# Tuning a minibinder against a DUF3368 domain-containing protein

The target is a DUF3368 domain-containing protein from Chromatiaceae.

Target sequence: MATISNTSPLLYLHQTRRLDLLRRIYGQVSVAPAVLSELQAGAALGISVPNLSDIEWLTPEQVRHPQLMPLVTDLGPGETETIALGLEHPASLLILDDMLARRIARAAGQRVTGTLGVLLKVKRLGLLDNVTVAVADLRSAGMWIGDERATNIIAQAGEDPQAQEPDAS

Starting binder sequence: DEDYREAFSALVSRLKKLAKRASGDQQAVLSQLVEFLELNRKALEEVNPERVLALFRFVVRRVARKNGIPIDDDI

Predicted structure:
């Protein structure tokens, strides 16, 4: 089963020192050419980004039908190619954060998660202790996460302080 | 009998009919959508027809809505 990531999850997990969690739960992760170009452009502007030449489990993969998405008007090139690459791999999982990109991918029958979904998965697997802190770190790194979504994700992780019973501590 | 070629042709035909009634910017947008669909016809047959057609419908609906072009959600 192929896992294909857009730029945003790679960028923010890298900047919050949690990128290796993707390897631990997905193994190999494919990156479309436009995502690689976006990371390279970020590096050229002095942004801290993952360097794919140093990360063997992030694999560049060519898109056979890149022309498929020339008119998807509100998407960046990385999102466009991630969706296109996913269409070429019927059993793939796409890691996308942009709401329009997620809607398009789901309308096309693709399996979709996002950076916050990754945090929930690694929490369930015992690979991350504190989703609340991770969400705060992502927001501090510049990822836009609305208050309602942050609250819902933290609650799904079982970390809502208002839901706590006094424990045997 | 899933004939994705028929569904694709119906979508293209619908857009062409709308383009005949439209003018100015809306006509240009509809013509661009028709061109987009025709240029990508081969992907329907070579990738995954059901998923590619669903993508085409989503794109058409979204672009039409953003440009004030009335289009039925069941297209």
């Amino acid at each position: 089963m192929a896992t294909i990531s857009n730029t945003s999850p790679l960028l923010y997990l890298h900047q919050t020192r949690r990128l290796d969690l993707l390897r631990r739960i997905y193994g190999q992760v494919s990156v479309a050419p436009a995502v690689l170009s976006e990371l390279q452009a970020g590096a050229a502007l002095g942004i801290s980004v993952p360097n794919l030449s140093d990360i063997e489990w992030l694999t560049p993969e060519q898109v056979r039908h890149p022309q498929l998405m020339p008119l998807v008007t509100d998407l960046g090139p990385g999102e466009t190619e991630t969706i296109a690459l996913g269409l070429e791999h019927p059993a793939s999982l796409l890691i996308l954060d942009d709401m329009l990109a997620r809607r398009i991918a789901r309308a096309a029958g693709q399996r979709v998660t996002g950076t916050l979904g990754v945090l929930l998965k690694v929490k369930r697997l015992g690979l991350l202790d504190n989703v609340t802190v991770a969400v705060a770190d992502l927001r501090s790194a510049g990822m836009w996460i609305g208050d309602e979504r942050a609250t819902n994700i933290i609650a799904q992780a079982g970390e809502d302080p208002q839901a706590q019973e006094p424990d045997a501590s | 009998d899933e004939d994705y070629r028929e569904a694709f042709s119906a979508l293209v035909s619908r857009l062409k009919k709308l383009a005949k009634r439209a003018s100015g910017d809306q006509q240009a947008v509809l013509s661009q959508l028709v061109e987009f669909l025709e240029l990508n016809r081969k992907a329907l047959e070579e990738v995954n027809p059901e998923r590619v057609l669903a993508l085409f419908r989503f794109v058409v609906r979204r672009v039409a809505r953003k440009n004030g072009i009335p289009i039925d959600d069941d297209i």

All structures and effects described here come from computational prediction and may not reflect real binding.

## Variant 1: V47L/L55Y/V59L

The binder's loop residue V47 rests against target H65, L87 and E88. In binder helix 3, L55 meets target M69, and V59 grazes L71 and V72. Could V47L/L55Y/V59L cost the binder some of its grip?

Prediction: No, the modelled grip tightens, and this becomes the working design. Y55 lies against target L68, I83, L87 and I104 and hydrogen-bonds to the L68 backbone. L59 reaches target P70, while L47 keeps H65 and E88. Binder positions 47 and 51 both let go of L87. Tyrosine plausibly suits this hydrophobic patch by offering a broad ring and a polar tip, but no single change can take the credit.

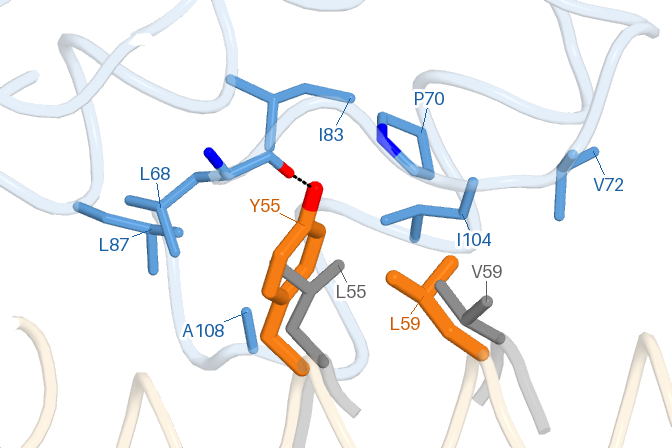
L55Y and V59L near target L68, P70, I83, L87 and I104, with old side chains gray, new ones orange and target residues blue. These views use one predicted model apiece and draw its polar contacts as dashes; some don't hold up in repeat predictions, and the text doesn't count them.

## Variant 2: K42H

K42, in binder helix 2, has no lasting contact with the target. How is binding affected by K42H?

Prediction: Positively, in the model, and K42H joins the working design. H42 forms a hydrogen bond with target Q67. Histidine is shorter and less flexible than lysine, which may make its polar atoms easier to hold in place.

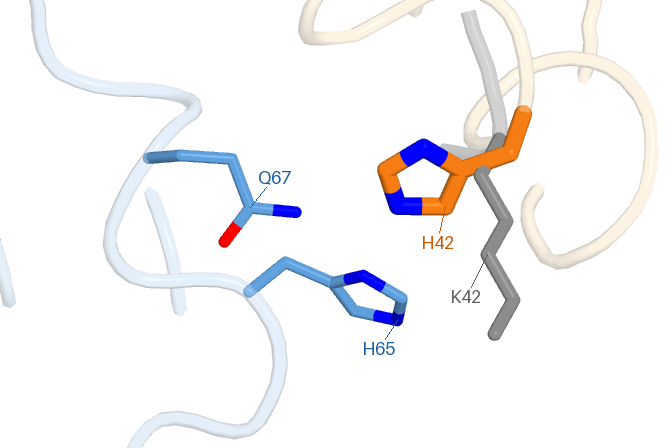
K42H beside target H65 and Q67.

## Variant 3: Q32R/L39K/L59D

In binder helix 2, Q32 makes no consistent contact and L39 leans on target Q67. In helix 3, L59 sits against target P70 and I104. What does Q32R/L39K/L59D do to binding?

Prediction: It greatly weakens predicted binding, and the variant is discarded. The binder cannot be placed reliably, so no new contacts can be read. Putting aspartate against nonpolar residues is a likely cost, as burying a charge strips away its water, but the other changes may share the blame.

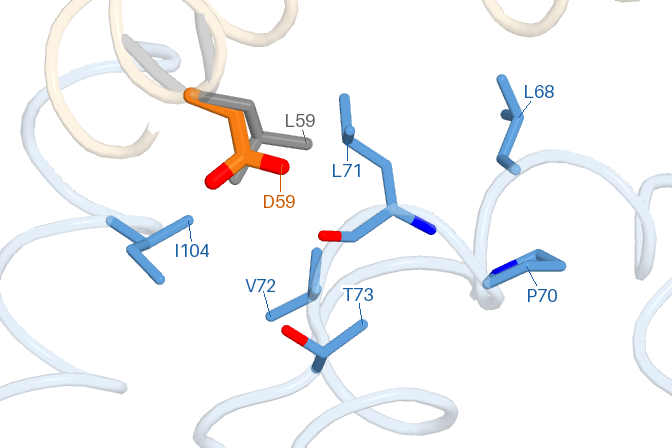
L59D with target L68, P70, L71, V72, T73 and I104.

## Variant 4: F58M

F58, in binder helix 3, lies against target R103, I104 and A107. Would dropping F58M from the panel mean missing a better binder?

Prediction: No, drop it; expected binding declines sharply. The model finds no dependable arrangement of the complex. Methionine is also hydrophobic, so the result suggests that this stretch of target helix needs something more specific, perhaps phenylalanine's flat, rigid shape.

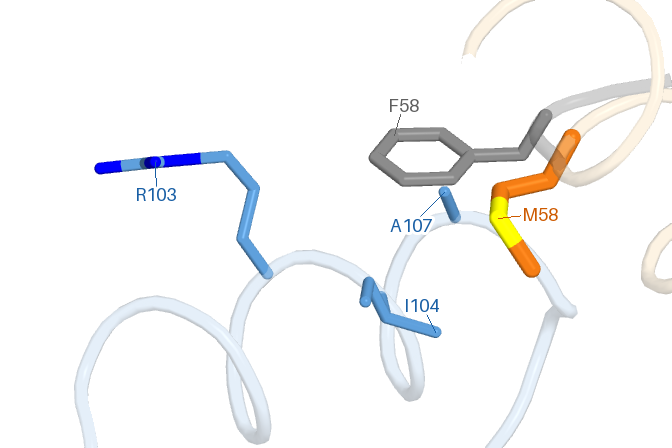
F58M beside target R103, I104 and A107.

## Variant 5: A54K

A54, also in binder helix 3, only brushes target A107 and A108. Should A54K go into the affinity-maturation round?

Prediction: No; it seems to undermine modelled binding severely. K54 does contact target A108, so the contacts alone do not explain the loss. A long, charged side chain may be hard to accommodate opposite these alanines, which offer no countercharge.

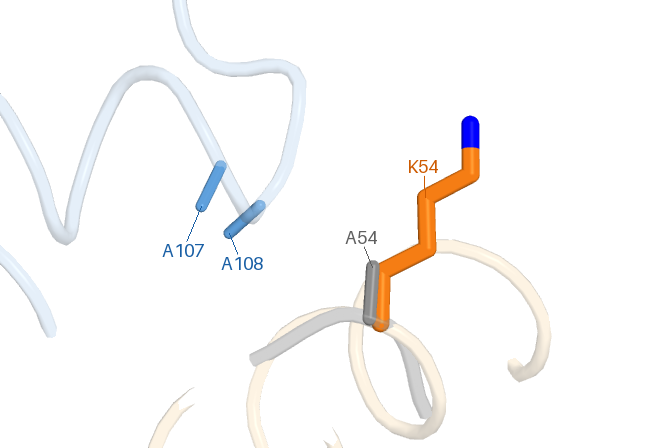
A54K opposite target A107 and A108.

## Variant 6: R51Q

R51, early in binder helix 3, hydrogen-bonds to the backbone of target P90 and G109 and rests on P90 and A108. Could R51Q cost the binder some of its grip?

Prediction: No, the computed grip tightens, and R51Q enters the working design. Q51 preserves all of these interactions, while binder N48 now meets target P90 and binder A54 settles onto A108. Backbone hydrogen bonds do not require a charged partner, and the smaller, neutral glutamine probably lets its neighbors sit closer.

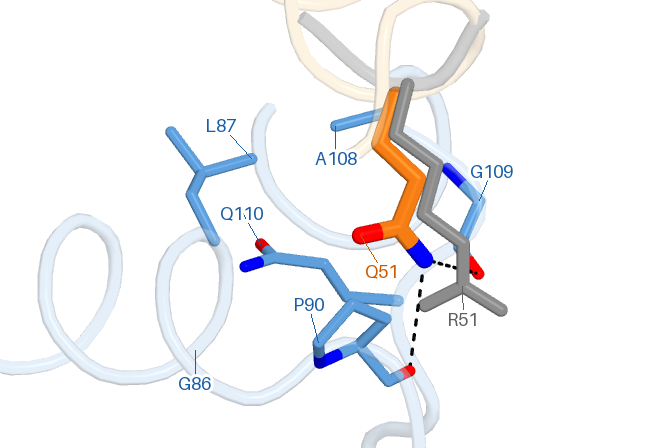
R51Q among target L87, P90, A108, G109 and Q110.

## Variant 7: N40A

N40, in binder helix 2, touches target Q67 and L68 and hydrogen-bonds to their backbone. How is binding affected by N40A?

Prediction: It isn't, really, in the model, and the working design keeps N40. A40 loses the hydrogen bonds and touches only target Q67. Meanwhile, binder A43 and Y55 close against target L68, and binder L47 against L87. This extra packing may offset the loss.

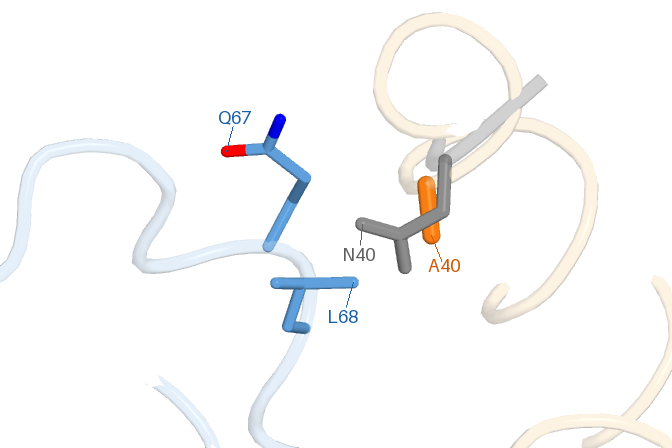
N40A beside target Q67 and L68.

## Variant 8: L33I

L33, in binder helix 2, is in marginal contact with target V72. What does L33I do to binding?

Prediction: It weakens predicted binding greatly and is not kept. I33 has no stable target contact, and binder F36 comes off target L68, although binder Y55 gains packing there. Isoleucine branches next to the backbone and may disturb how helix 2 sits, but these small shifts do not fully account for so large a drop.

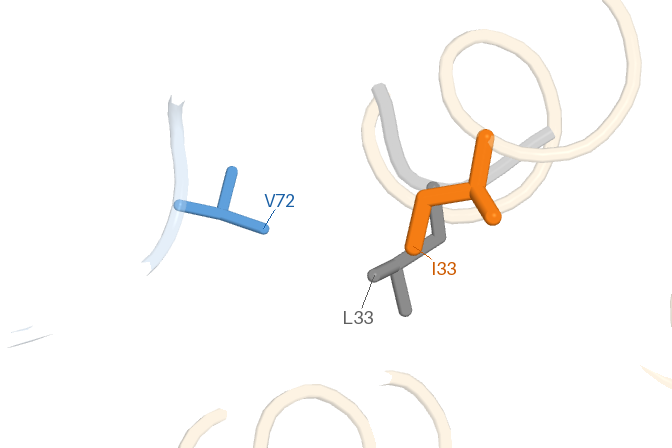
L33I near target V72.

## Variant 9: N40A/H42P/Y55T

Binder N40 bonds to the backbone of target Q67 and L68, and binder H42 bonds to Q67. Binder Y55 bonds to the L68 backbone and covers target I83, L87 and I104. Would dropping N40A/H42P/Y55T mean missing a better binder?

Prediction: No, drop it; expected binding falls steeply. A40 and P42 hold no contact, and T55 merely skims target L87, I104 and A108, though binder L47 picks up L87. Since N40A is tolerated alone, suspicion falls on the other changes: proline can disrupt a helix, and threonine is too small to replace the ring. Their shares cannot be separated.

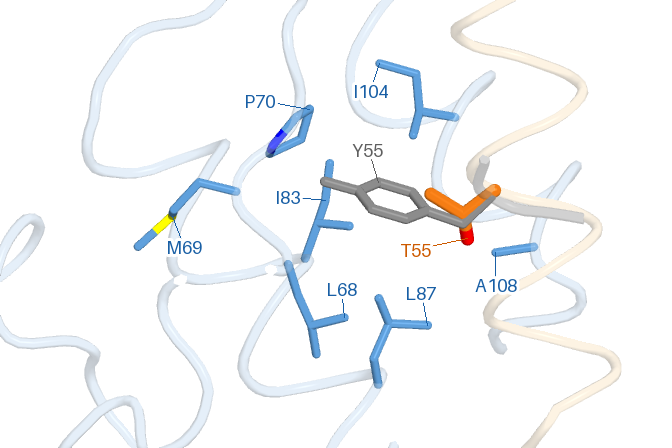
Y55T with target L68, I83, L87, I104 and A108.

## Variant 10: Y4A/Q32R/V63I

Y4, in binder helix 1, does not engage the target. Binder Q32 at most grazes target V72, while V63, in helix 3, rests on it. Should Y4A/Q32R/V63I go into the affinity-maturation round?

Prediction: Optional; computed binding seems unaffected, and the working design stands. A4 and R32 form no lasting contacts, and I63 touches target V72 only lightly. These positions appear peripheral. Tolerance of Q32R here also points toward L39K or L59D as the trouble in variant 3.

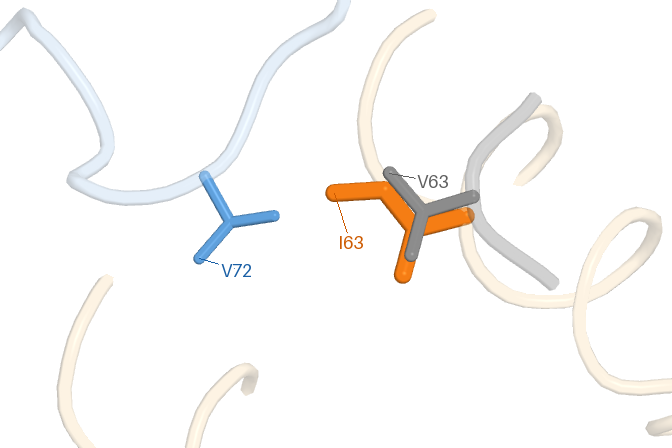
V63I beside target V72.

## Variant 11: Q26K/S31R/E35R

Q26, S31 and E35 lie in binder helix 2, none in sustained contact with the target. Could Q26K/S31R/E35R cost the binder some of its grip?

Prediction: No, the modelled grip stays about as before, and the changes are not adopted. None of the new side chains engages the target, although binder L47 gains contact with target L87. The added positive charge presumably faces solvent, where it matters little.

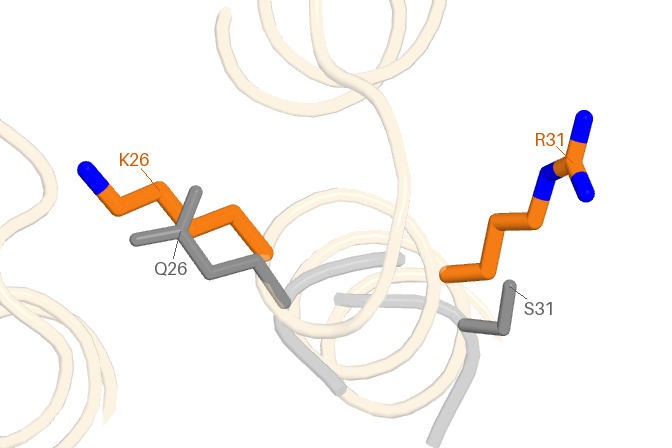
Q26K and S31R, with no target residue near enough to be drawn.

## Variant 12: F58W

The ring of binder F58 sits on target R103, I104 and A107. How is binding affected by F58W?

Prediction: Very negatively, in the model, so F58 stays. W58 keeps target I104 and A107 but trades R103 for L100. Binder F36 loses target P70, and binder Y55 loses I83. The larger ring may pry neighboring contacts apart. Together with F58M, this suggests a site that selects for shape and size as well as hydrophobicity.

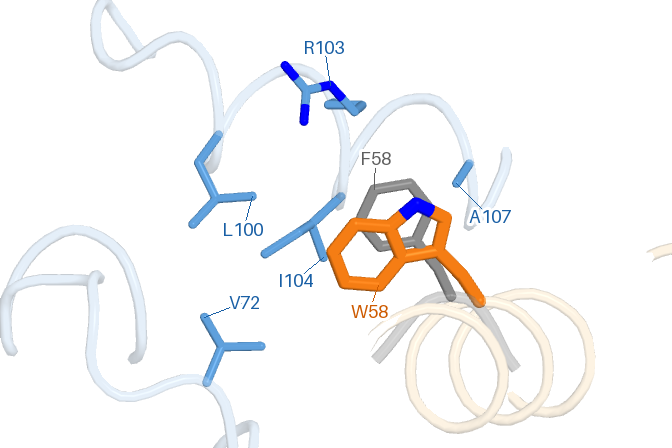
F58W with target V72, L100, R103, I104 and A107.

## Variant 13: L47F

L47, in the loop between binder helices 2 and 3, lies against target H65 and E88. What does L47F do to binding?

Prediction: It weakens expected binding sharply and is set aside. F47 keeps both partners and adds target L68, while binder Y55 gains P70 and A108. However, binder F36 leaves target P70, and binder R65 comes near the likewise positive target R103. A ring here may shift the whole binder in a way that the added contacts cannot repay.

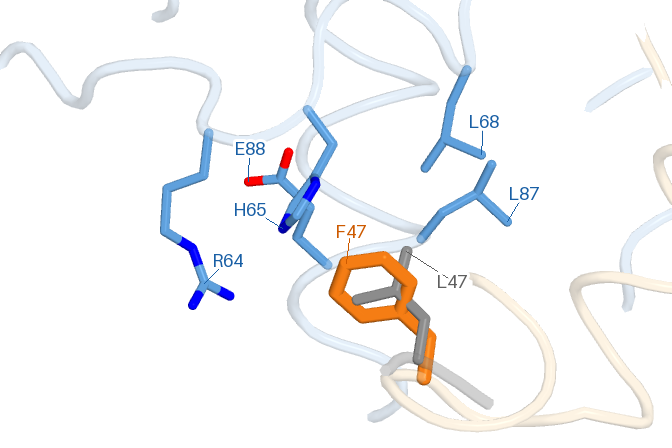
L47F among target R64, H65, L68, L87 and E88.

## Variant 14: N40H/A43I/R62F

In binder helix 2, N40 bonds to the backbone of target Q67 and L68, and A43 just reaches L68. In helix 3, R62 forms a salt bridge with target D74 and rests on L100, close to the positive R103. Would dropping N40H/A43I/R62F mean missing a better binder?

Prediction: No, drop it; predicted binding declines greatly. H40 touches target L68 without the hydrogen bonds, I43 meets H65 and L68, and F62 keeps only L100. Binder Y55 gains target L68 and M69 but loses I83, and binder L47 gains L87. Losing the salt bridge may outweigh relief from R103, and helix 2 may be crowded, but neither explanation is isolated.

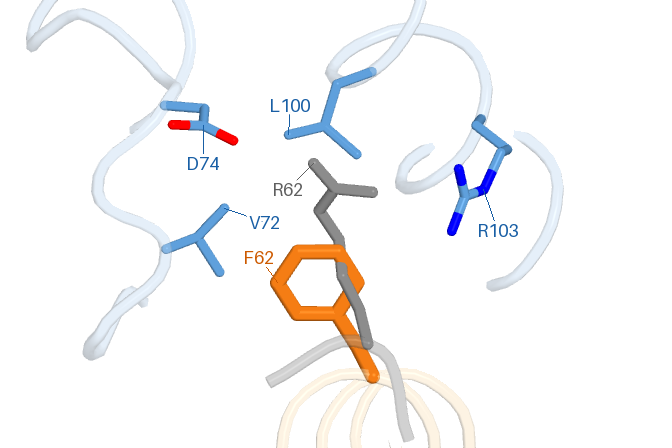
R62F with target V72, D74, L100 and R103.

## Variant 15: A43L

A43, in binder helix 2, makes only faint contact with target L68. Should A43L go into the affinity-maturation round?

Prediction: No; it seems to undermine computed binding. L43 reaches target H65 and L68, but binder F36 loses P70 and binder N40 no longer presses on L68. The leucine probably acts as a wedge, gaining contacts at its neighbors' expense, which would also fit the variant containing A43I.

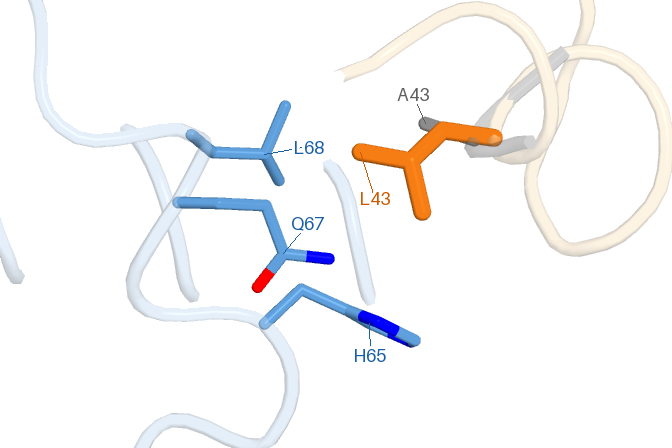
A43L beside target H65, Q67 and L68.

## What this target wants from a binder

The best design is variant 6, carrying K42H/V47L/R51Q/L55Y/V59L. It is predicted to bind far better than the start, with a confidently modelled interface.

Final binder sequence: DEDYREAFSALVSRLKKLAKRASGDQQAVLSQLVEFLELNRHALEELNPEQVLAYFRFLVRRVARKNGIPIDDDI

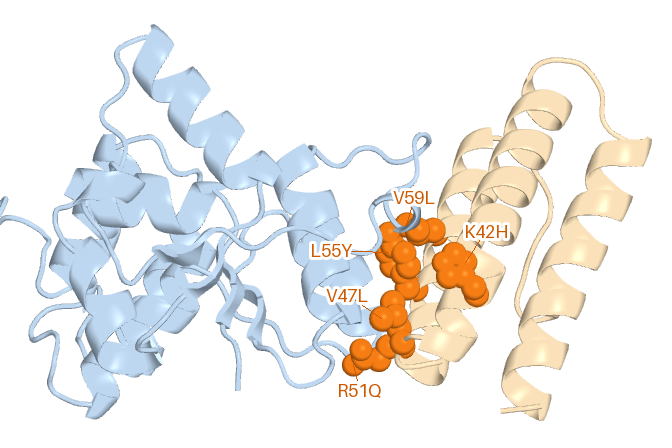
The final complex, with the target pale blue, the binder pale orange and side chains that differ from the start as orange spheres.

The predictions favor a closely fitted hydrophobic center. Binder F58 suits target R103, I104 and A107 better than methionine or tryptophan. Binder Y55 covers target I83, L87 and I104, flanked by L47 on H65 and E88 and by L59 on P70, though these three are only ever introduced together. Binder F36 and F56 support the contact with target L68, and several poorer variants pull F36 off L68 or P70.

Around that center, the predictions favor compact polar side chains: binder H42 for target Q67, and Q51 for the backbone of P90 and G109. Binder N40 adds backbone bonds but can give way to alanine. Binder R62 and K66 pair with target D74, although neither is tested alone.

The predictions favor keeping alanine at binder positions 43 and 54 and leucine at 33. They argue against phenylalanine at 47 and, less certainly, against charges at 39 and 59 or proline at 42. Adding positive charge away from the interface brings no expected gain, and neither does bulk that wins new contacts by displacing existing ones.